# Shaping a helical minibinder against a DUF4232 protein

The target was a DUF4232 domain-containing protein from Amycolatopsis, and the sequence used may represent only one domain of it.

Target sequence: MGGAKARTALAGVLTGAAVLAVTACENEQPQARQSRPPEINGVVTSAAPTATSMPPSSKVPQATTVPAPTTAEPDNGAPRRCTANELAVKLGAAAENSYGQFEIPLVFTNTGARACRLVGVPGVDLHGPADPNGPVYSLPRVDDGDKDTLAAPGASSTAHLVVLPWTEGSEGSAGSGKWVPTQLVTTPPGQTIPLTVAWPNGISVLRQDMATHPGSSVHGLTVRA

The binder was a three-helix miniprotein of 63 residues.

Starting design: GIDVDKLDEKEVIKLLRKYYKKDKDARALYQEFVGLISAGESKEEREEVINKSKELLKELKKR

Predicted complex (target, then binder):
Amino acid sequence: MGGAKARTALAGVLTGAAVLAVTACENEQPQARQSRPPEINGVVTSAAPTATSMPPSSKVPQATTVPAPTTAEPDNGAPRRCTANELAVKLGAAAENSYGQFEIPLVFTNTGARACRLVGVPGVDLHGPADPNGPVYSLPRVDDGDKDTLAAPGASSTAHLVVLPWTEGSEGSAGSGKWVPTQLVTTPPGQTIPLTVAWPNGISVLRQDMATHPGSSVHGLTVRA
Amino acid sequence: GIDVDKLDEKEVIKLLRKYYKKDKDARALYQEFVGLISAGESKEEREEVINKSKELLKELKKR
């Protein structure tokens, strides 16, 4: 009755599935053990942090002798972007929308002496307690802000946070439960130096680290809204 | 009762939230729906989620 055909089909299944997946996964990921310090990694003597504090990202307090021209100034008459040192950031009042999300203004104020451009979508990382996905939740950016925003000294521009809170019964990525951030860390558009602000009292966030369309996001800067 | 096929977008979301604790598919559709809205995704994508939501809500009401 065709029992020989069944044997042939089964043989193919046994051979292919188990070995291939393990082999590919095994070799790539254990590279962290290479970084296990074989003490050579602690070759502190040769890489002694002699000048580590001098070239760091710390702002150089010596504006007296370093008029270093950067290529970031193409000089088509457009003002340069606001740097993080020229900005203060705060969160405005959270308001729940009709969909059950919180909308929270992220307000940037030019505290410097010059007008500068503040355009685009800031980066936003929420920091909080331990979670199966890690203590940091990075919000996806939605490119929907004004295209050209000039901030005079003292002027503000606002990015919009939309936050889907955790509610009882929710299931977050990797089984995350109720998670309440403690800080928001934001990187102004076009910048790498972040600014930090305290997270509003007790607003929880549903961890959707692996979702295609998470309910939490950061929107682009606008002059009025 | 309620004619689910006549519900608008906000009414569908509101009804999905009522089933949130009772049905995991309602939770998943609600979360996807608000995510699409937040991302500014097209009306075509939202229509697909609306239609799936309405079909589920009709089934849930039969219980």

The target's site combined strand residues, including Glu96, Gln101 and His219, with loops bearing Tyr99, Leu164, Ser170, Leu206 and His213. The binder's first helix lay against Tyr99 and reached Glu96 and Ser170, while its second ran past Leu164 toward His213.

All structures and outcomes described here were computed, not measured. Each step was compared with the baseline, the best design up to that point.

## Step 1: valine 34 to tyrosine

The binder's Val34, in the second helix, rested against the target's Leu164. Changing it to tyrosine was predicted to weaken binding severely, and the mutation was dropped. No reliable bound arrangement emerged, so the reason is uncertain, but an aromatic ring was probably too large for the space.

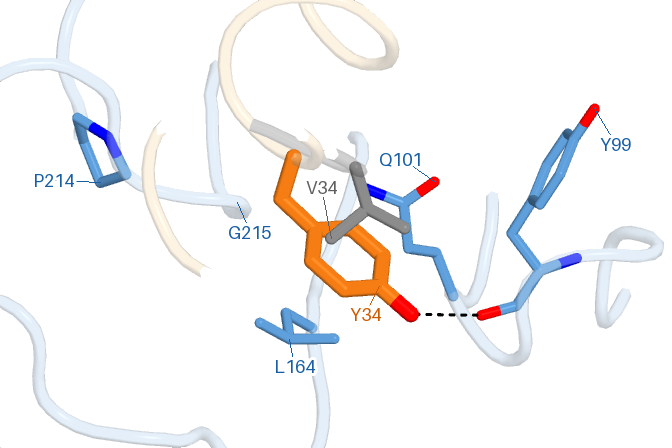
Valine 34 (gray) to tyrosine (orange), with target residues including Tyr99, Gln101 and Leu164 in blue. Each close-up shows one of several predicted models, with close polar atoms joined by dashes; a bond that most other predictions lack is treated as absent in the text.

## Step 2: isoleucine 13 to valine

Ile13, in the binder's first helix, packed against the target's Tyr99. With valine there, the design was predicted to bind better and became the baseline.

Val13 kept the contact. The binder's Glu9 and Phe33 also engaged Tyr99, and its Val34 reached the target's Gln101, although its Gln31 and Ile37 lost their packing. One carbon fewer may have let the helices settle more comfortably around the ring.

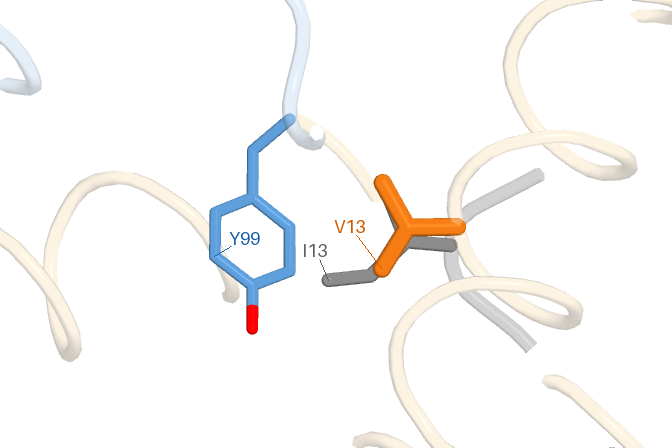
Isoleucine 13 to valine beside the target's Tyr99.

## Step 3: glutamate 32 to aspartate

Glu32, in the binder's second helix, had no lasting contact with the target. Shortening it to aspartate was predicted to weaken binding, so glutamate stayed. Asp32 only grazed the target's His213, and the binder's Gln31 and Ile37 regained their packing, which does not explain the loss. Aspartate's poorer fit to helices might.

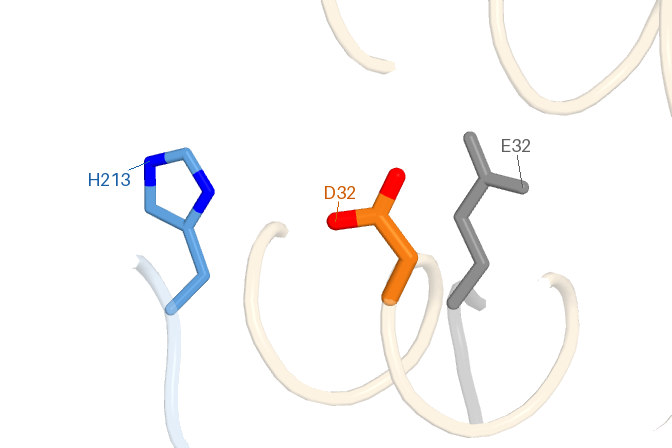
Glutamate 32 to aspartate near the target's His213.

## Step 4: glutamine 31 to glutamate and glutamate 41 to valine

The binder's Gln31 brushed the target's Glu171, Leu206 and Gln208, while Glu41, in the loop after the second helix, skimmed His213. With glutamate at 31 and valine at 41, the modelled interface improved greatly, and both were carried forward.

Glu31 packed against Leu206, whereas Val41 remained peripheral. The binder's Arg17, Tyr20 and Ile37 picked up the target's Gly100, Thr167 and Tyr99, respectively, while the contacts gained in step 2 disappeared. The binder seemed to have reseated itself, but neither mutation can be credited alone.

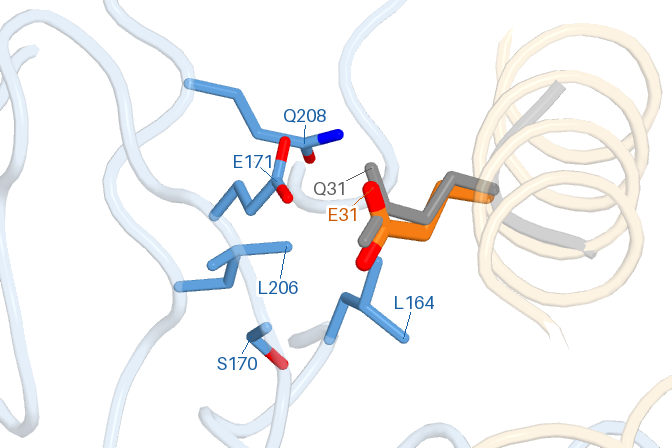
Glutamine 31 to glutamate among the target's Leu164, Glu171, Leu206 and Gln208.

## Step 5: lysine 10 to glutamate

Lys10, in the binder's first helix, lay against the target's Ser98 and Tyr99. Reversing its charge with glutamate left predicted binding essentially unchanged, and the baseline stood. Glu10 kept both contacts and added a hydrogen bond to Ser98, perhaps offset by lost packing at the target's Gly100 and Thr167.

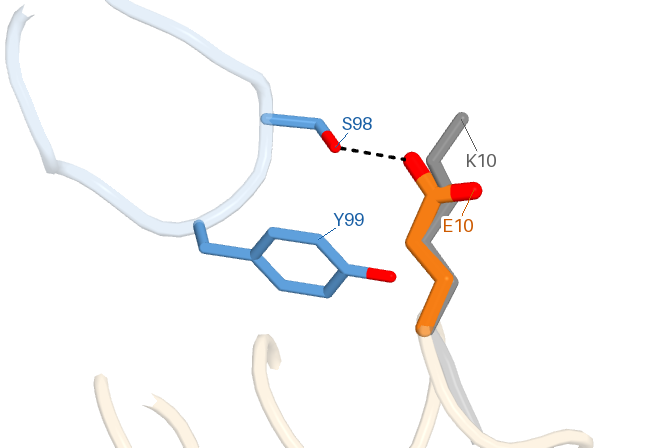
Lysine 10 to glutamate by the target's Ser98 and Tyr99, with the old binder overlaid on the new pose.

## Step 6: arginine 17 to leucine and valine 41 to methionine

The binder's Arg17 formed a salt bridge with the target's Glu96 and packed on Gly100; Val41 had only glancing contact with His213. The variant with leucine at 17 and methionine at 41 was predicted to bind far worse and was discarded. Neither new residue held a contact. Losing the salt bridge was the likelier cause, although the mutations were not separated.

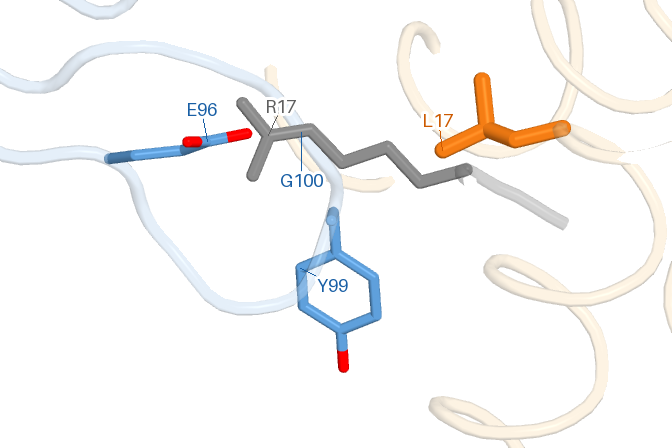
Arginine 17 to leucine near the target's Glu96, Tyr99 and Gly100.

## Step 7: glutamate 32 to aspartate on the newer baseline

The binder's Glu32, still without a stable partner, was again changed to aspartate. The modelled interface deteriorated, and glutamate was retained. Asp32 made no lasting contact either, so the repeated loss was consistent with an effect on the binder's own helix.

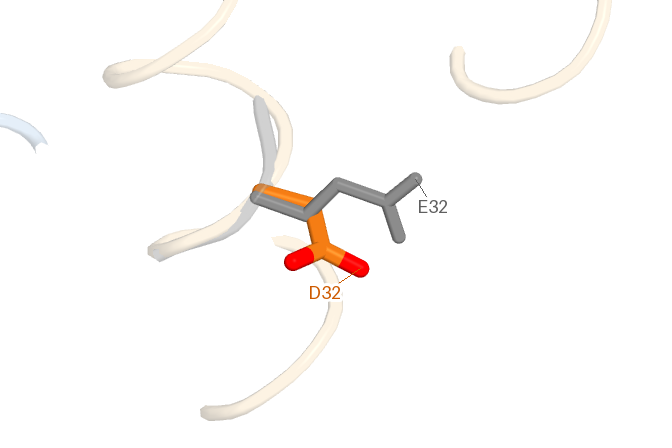
Glutamate 32 to aspartate, with no target residue near enough to be drawn.

## Step 8: valine 13 to isoleucine and glutamate 31 to aspartate

The binder's Val13 sat against the target's Tyr99, and Glu31 against Leu206. Restoring isoleucine at 13 while placing aspartate at 31 was predicted to weaken binding sharply, and neither was kept.

Ile13 still met Tyr99, but Asp31 merely brushed Leu206 and its neighbors. The binder's Tyr30 also lost the target's Leu164, though its Lys21 gained Glu168. Aspartate may have been too short, and undoing step 2 probably added to the cost.

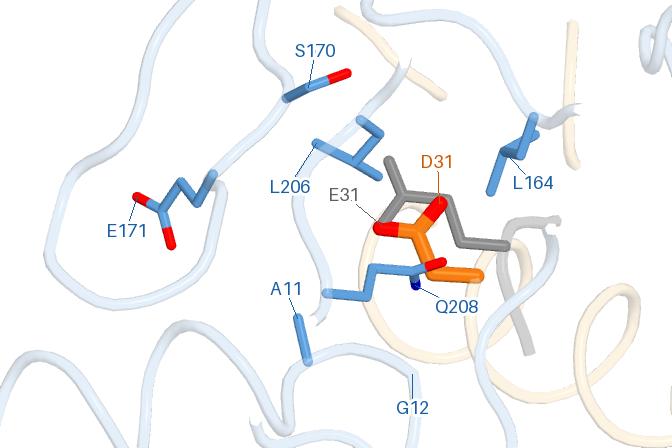
Glutamate 31 to aspartate near the target's Leu164, Leu206 and Gln208.

## Step 9: valine 13 to isoleucine and alanine 39 to valine

Isoleucine again replaced the binder's Val13 beside the target's Tyr99, and valine replaced Ala39, which touched His213 from the second helix. This design was predicted to bind worse and was set aside.

Ile13 stayed on Tyr99, but the binder shifted, and Val39 met the target's Val142 instead of His213. Branching close to the backbone may have been awkward at 39, although Ile13 alone could account for the decline.

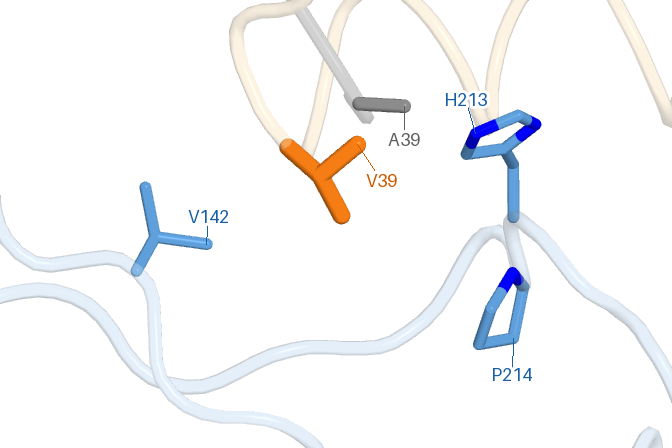
Alanine 39 to valine by the target's Val142, His213 and Pro214.

## Step 10: glutamate 9 to phenylalanine and glutamate 31 to lysine

The binder's Glu9, in the first helix, lightly touched the target's Tyr99, while Glu31 packed against Leu206. With phenylalanine at 9 and lysine at 31, the modelled interface deteriorated drastically, and the pair was rejected. The binder could not be placed with confidence, leaving it unclear whether the new ring, the reversed charge or both were responsible.

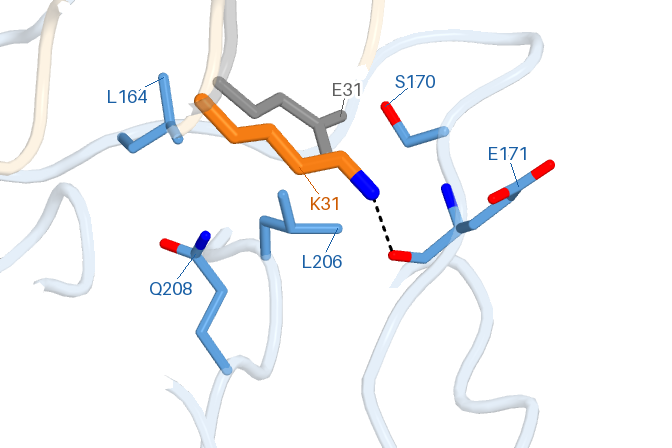
Glutamate 31 to lysine, with the target's Ser170, Glu171, Leu206 and Gln208.

## Step 11: lysine 10 to glutamate and alanine 39 to leucine

The binder's Lys10 contacted the target's Ser98 and Tyr99, and Ala39 contacted His213. Glutamate at 10 together with leucine at 39 was predicted to strengthen binding, giving a new baseline.

Glu10 hydrogen-bonded to Ser98 and stayed against Tyr99, which the binder's Val34 now reached too. Leu39 bridged the target's Pro140 and His213. Since Glu10 alone had been neutral in step 5, leucine probably supplied the gain, covering nonpolar surface beyond alanine's reach.

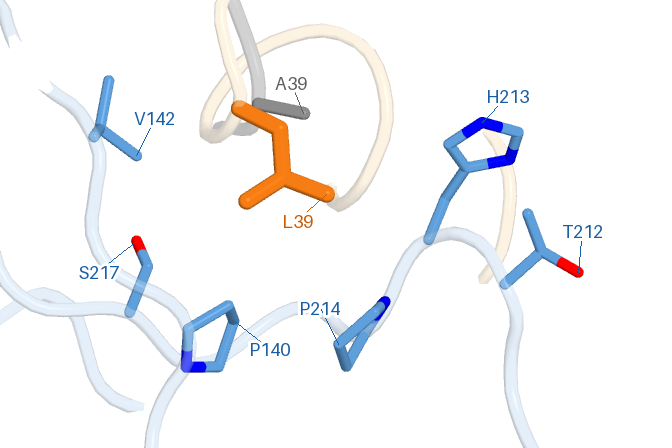
Alanine 39 to leucine among the target's Pro140, Val142, His213 and Pro214.

## Step 12: tyrosine 30 to leucine

Tyr30, in the binder's second helix, hydrogen-bonded to the backbone of the target's Tyr99 and packed against Leu164. Leucine in its place was predicted to weaken binding greatly, so tyrosine stayed.

Leu30 made neither contact, and the binder's Lys14 slipped off the target's Ser98. New hydrogen bonds from the binder's Arg17 and Glu31 did not compensate. The position apparently needed tyrosine's combination of a long ring and a polar tip.

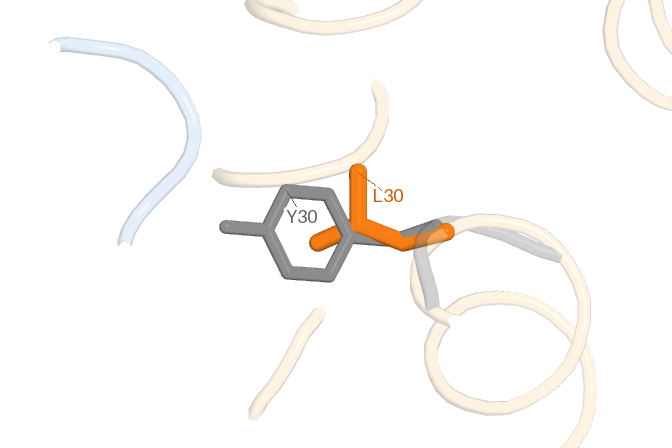
Tyrosine 30 to leucine, with the old binder overlaid on the new pose and no target residue within drawing range.

## Step 13: arginine 17 to tyrosine and arginine 27 to methionine

The binder's Arg17 paired with the target's Glu96, while Arg27, in the second helix, lay on Gly169 and hydrogen-bonded to its backbone. With tyrosine at 17 and methionine at 27, the design was predicted to bind worse and was not pursued.

Tyr17 hydrogen-bonded to Glu96 and packed on Gly100, but offered no opposite charge. Met27 only skirted the Gly169 loop, and the binder's Tyr20 lost the target's Thr167 and Ser170, though Glu31 took up the latter. Either missing arginine could have mattered.

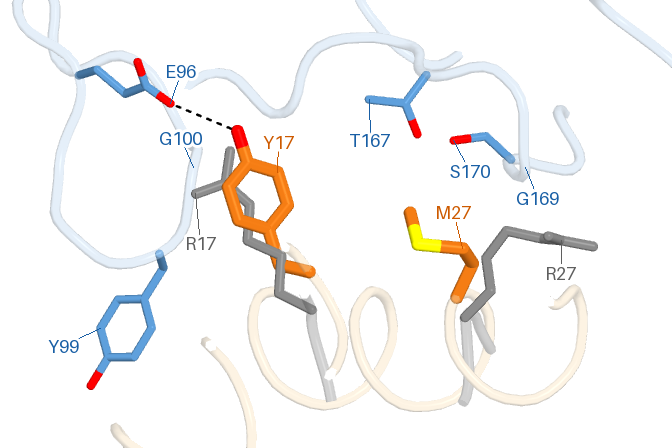
Arginine 17 to tyrosine and arginine 27 to methionine, with the target's Glu96, Gly100, Gly169 and Ser170.

## Step 14: aspartate 8 to serine and lysine 14 to glutamine

The binder's Asp8 lay in a loop without a target partner, and Lys14, in the first helix, leaned on the target's Ser98. Serine at 8 and glutamine at 14 made no appreciable difference to predicted binding, and the baseline was kept. Ser8 remained unengaged, while Gln14 traded packing for a hydrogen bond to the Ser98 backbone.

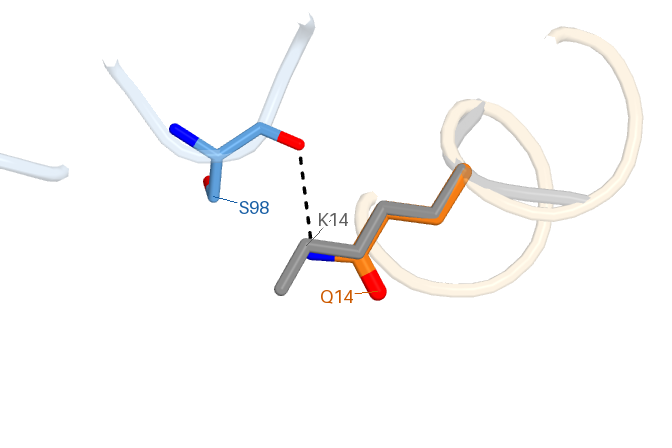
Lysine 14 to glutamine by the target's Ser98, with the old binder overlaid on the new pose.

## Step 15: leucine 36 to methionine

Leu36, in the binder's second helix, packed against the target's His213. With methionine, the modelled interface held level, and leucine was retained. Met36 made the same contact, suggesting that either similarly sized nonpolar chain could serve.

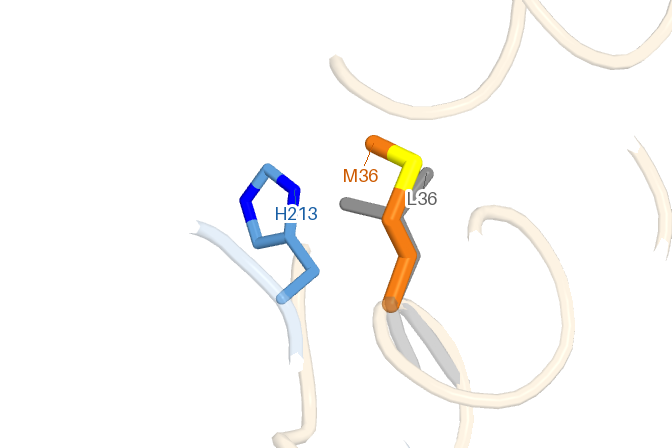
Leucine 36 to methionine against the target's His213.

## Step 16: lysine 52 to valine and leucine 56 to valine

Lys52 and Leu56, in the binder's third helix, had no persistent target contacts. With both changed to valine, the design was predicted to bind about as well as the baseline, which stayed in place.

Val52 met the target's Leu10 and Val13, Val56 grazed its Ala6 and Arg7, and the binder's Asp23 and Asp25 formed salt bridges with that arginine. These contacts involved the target's N-terminal stretch, outside the main site, and may have been incidental.

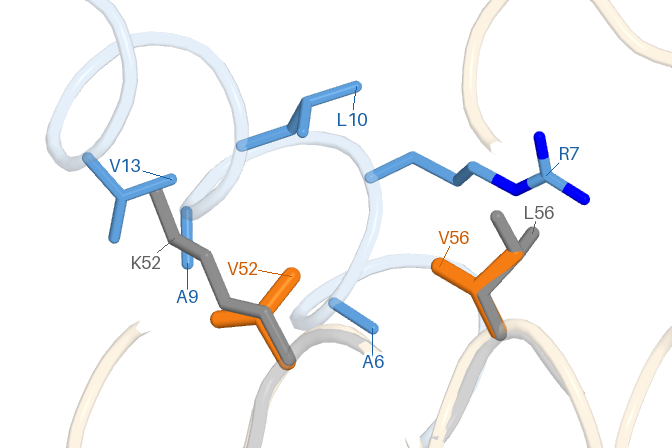
Lysine 52 and leucine 56 to valine near the target's Ala6, Arg7, Leu10 and Val13, with the old binder overlaid on the new pose.

## Step 17: lysine 14 to glutamine

The binder's Lys14, against the target's Ser98, was now changed to glutamine on its own. Predicted binding was again about the same, and lysine stayed. The backbone hydrogen bond to Ser98 reappeared, apparently worth no more than the packing it replaced.

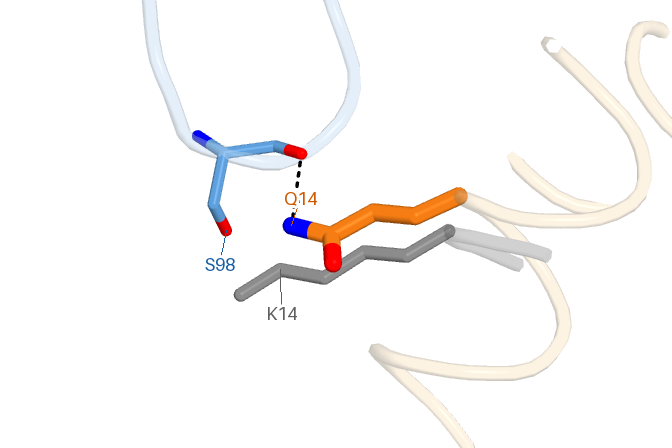
Lysine 14 to glutamine beside the target's Ser98.

## Step 18: lysine 21 to leucine and leucine 36 to tyrosine

Lys21, in the binder's first helix, brushed the target's Thr167 and Glu168, while Leu36 rested on His213. Leucine at 21 with tyrosine at 36 was predicted to weaken binding, and both were left out.

Leu21 stayed loosely near Glu168 and Tyr36 still packed on His213, so the contacts offered little explanation. Removing a positive charge near Glu168 or adding bulk beside His213 may have contributed.

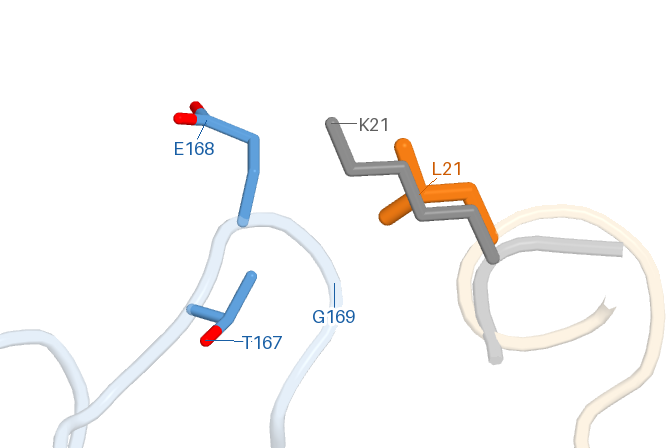
Lysine 21 to leucine near the target's Thr167, Glu168 and Gly169.

## The resulting design

The best design was the baseline from step 11, carrying Glu10, Val13, Glu31, Leu39 and Val41. It was predicted to bind far better than the starting design, with a confidently modelled interface.

Final design: GIDVDKLDEEEVVKLLRKYYKKDKDARALYEEFVGLISLGVSKEEREEVINKSKELLKELKKR

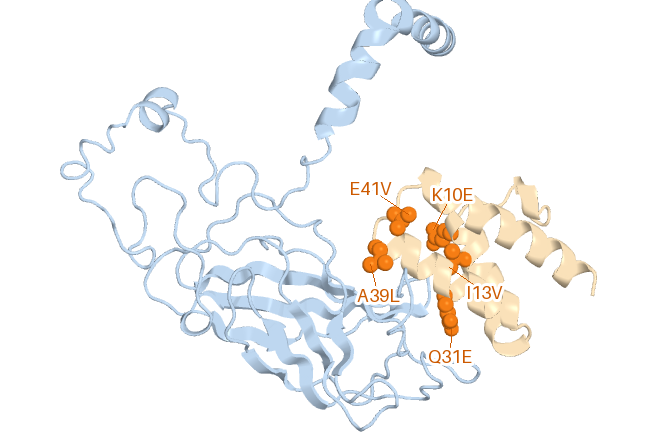
The final complex, with the target in pale blue, the binder in pale orange and the side chains changed from the start as orange spheres.

## What this target wants from a binder

Around the target's Tyr99 and Leu164, the predictions favored a close fit: valine at binder positions 13 and 34, and tyrosine at 30 to combine packing with a backbone hydrogen bond. Near His213, they favored leucine or methionine at 36 and leucine at 39, which also reached Pro140.

On the polar side, they favored keeping the binder's Arg17 opposite the target's Glu96, Arg27 at the Gly169 backbone and Glu31 against Leu206, although that evidence came from paired mutations. Glutamate was preferred at 32, where it hydrogen-bonded to His213 in the final model. The binder's Tyr20, Ile37 and Ser38 also contributed contacts, the last with the target's Gln101 and His219, but were never varied.

The predictions argued against tyrosine at 34, leucine at 30 and aspartate at 32, and less directly against aspartate or lysine at 31. Positions 10 and 14 tolerated other polar residues, and extra contacts there or on the third helix brought no predicted gain by themselves.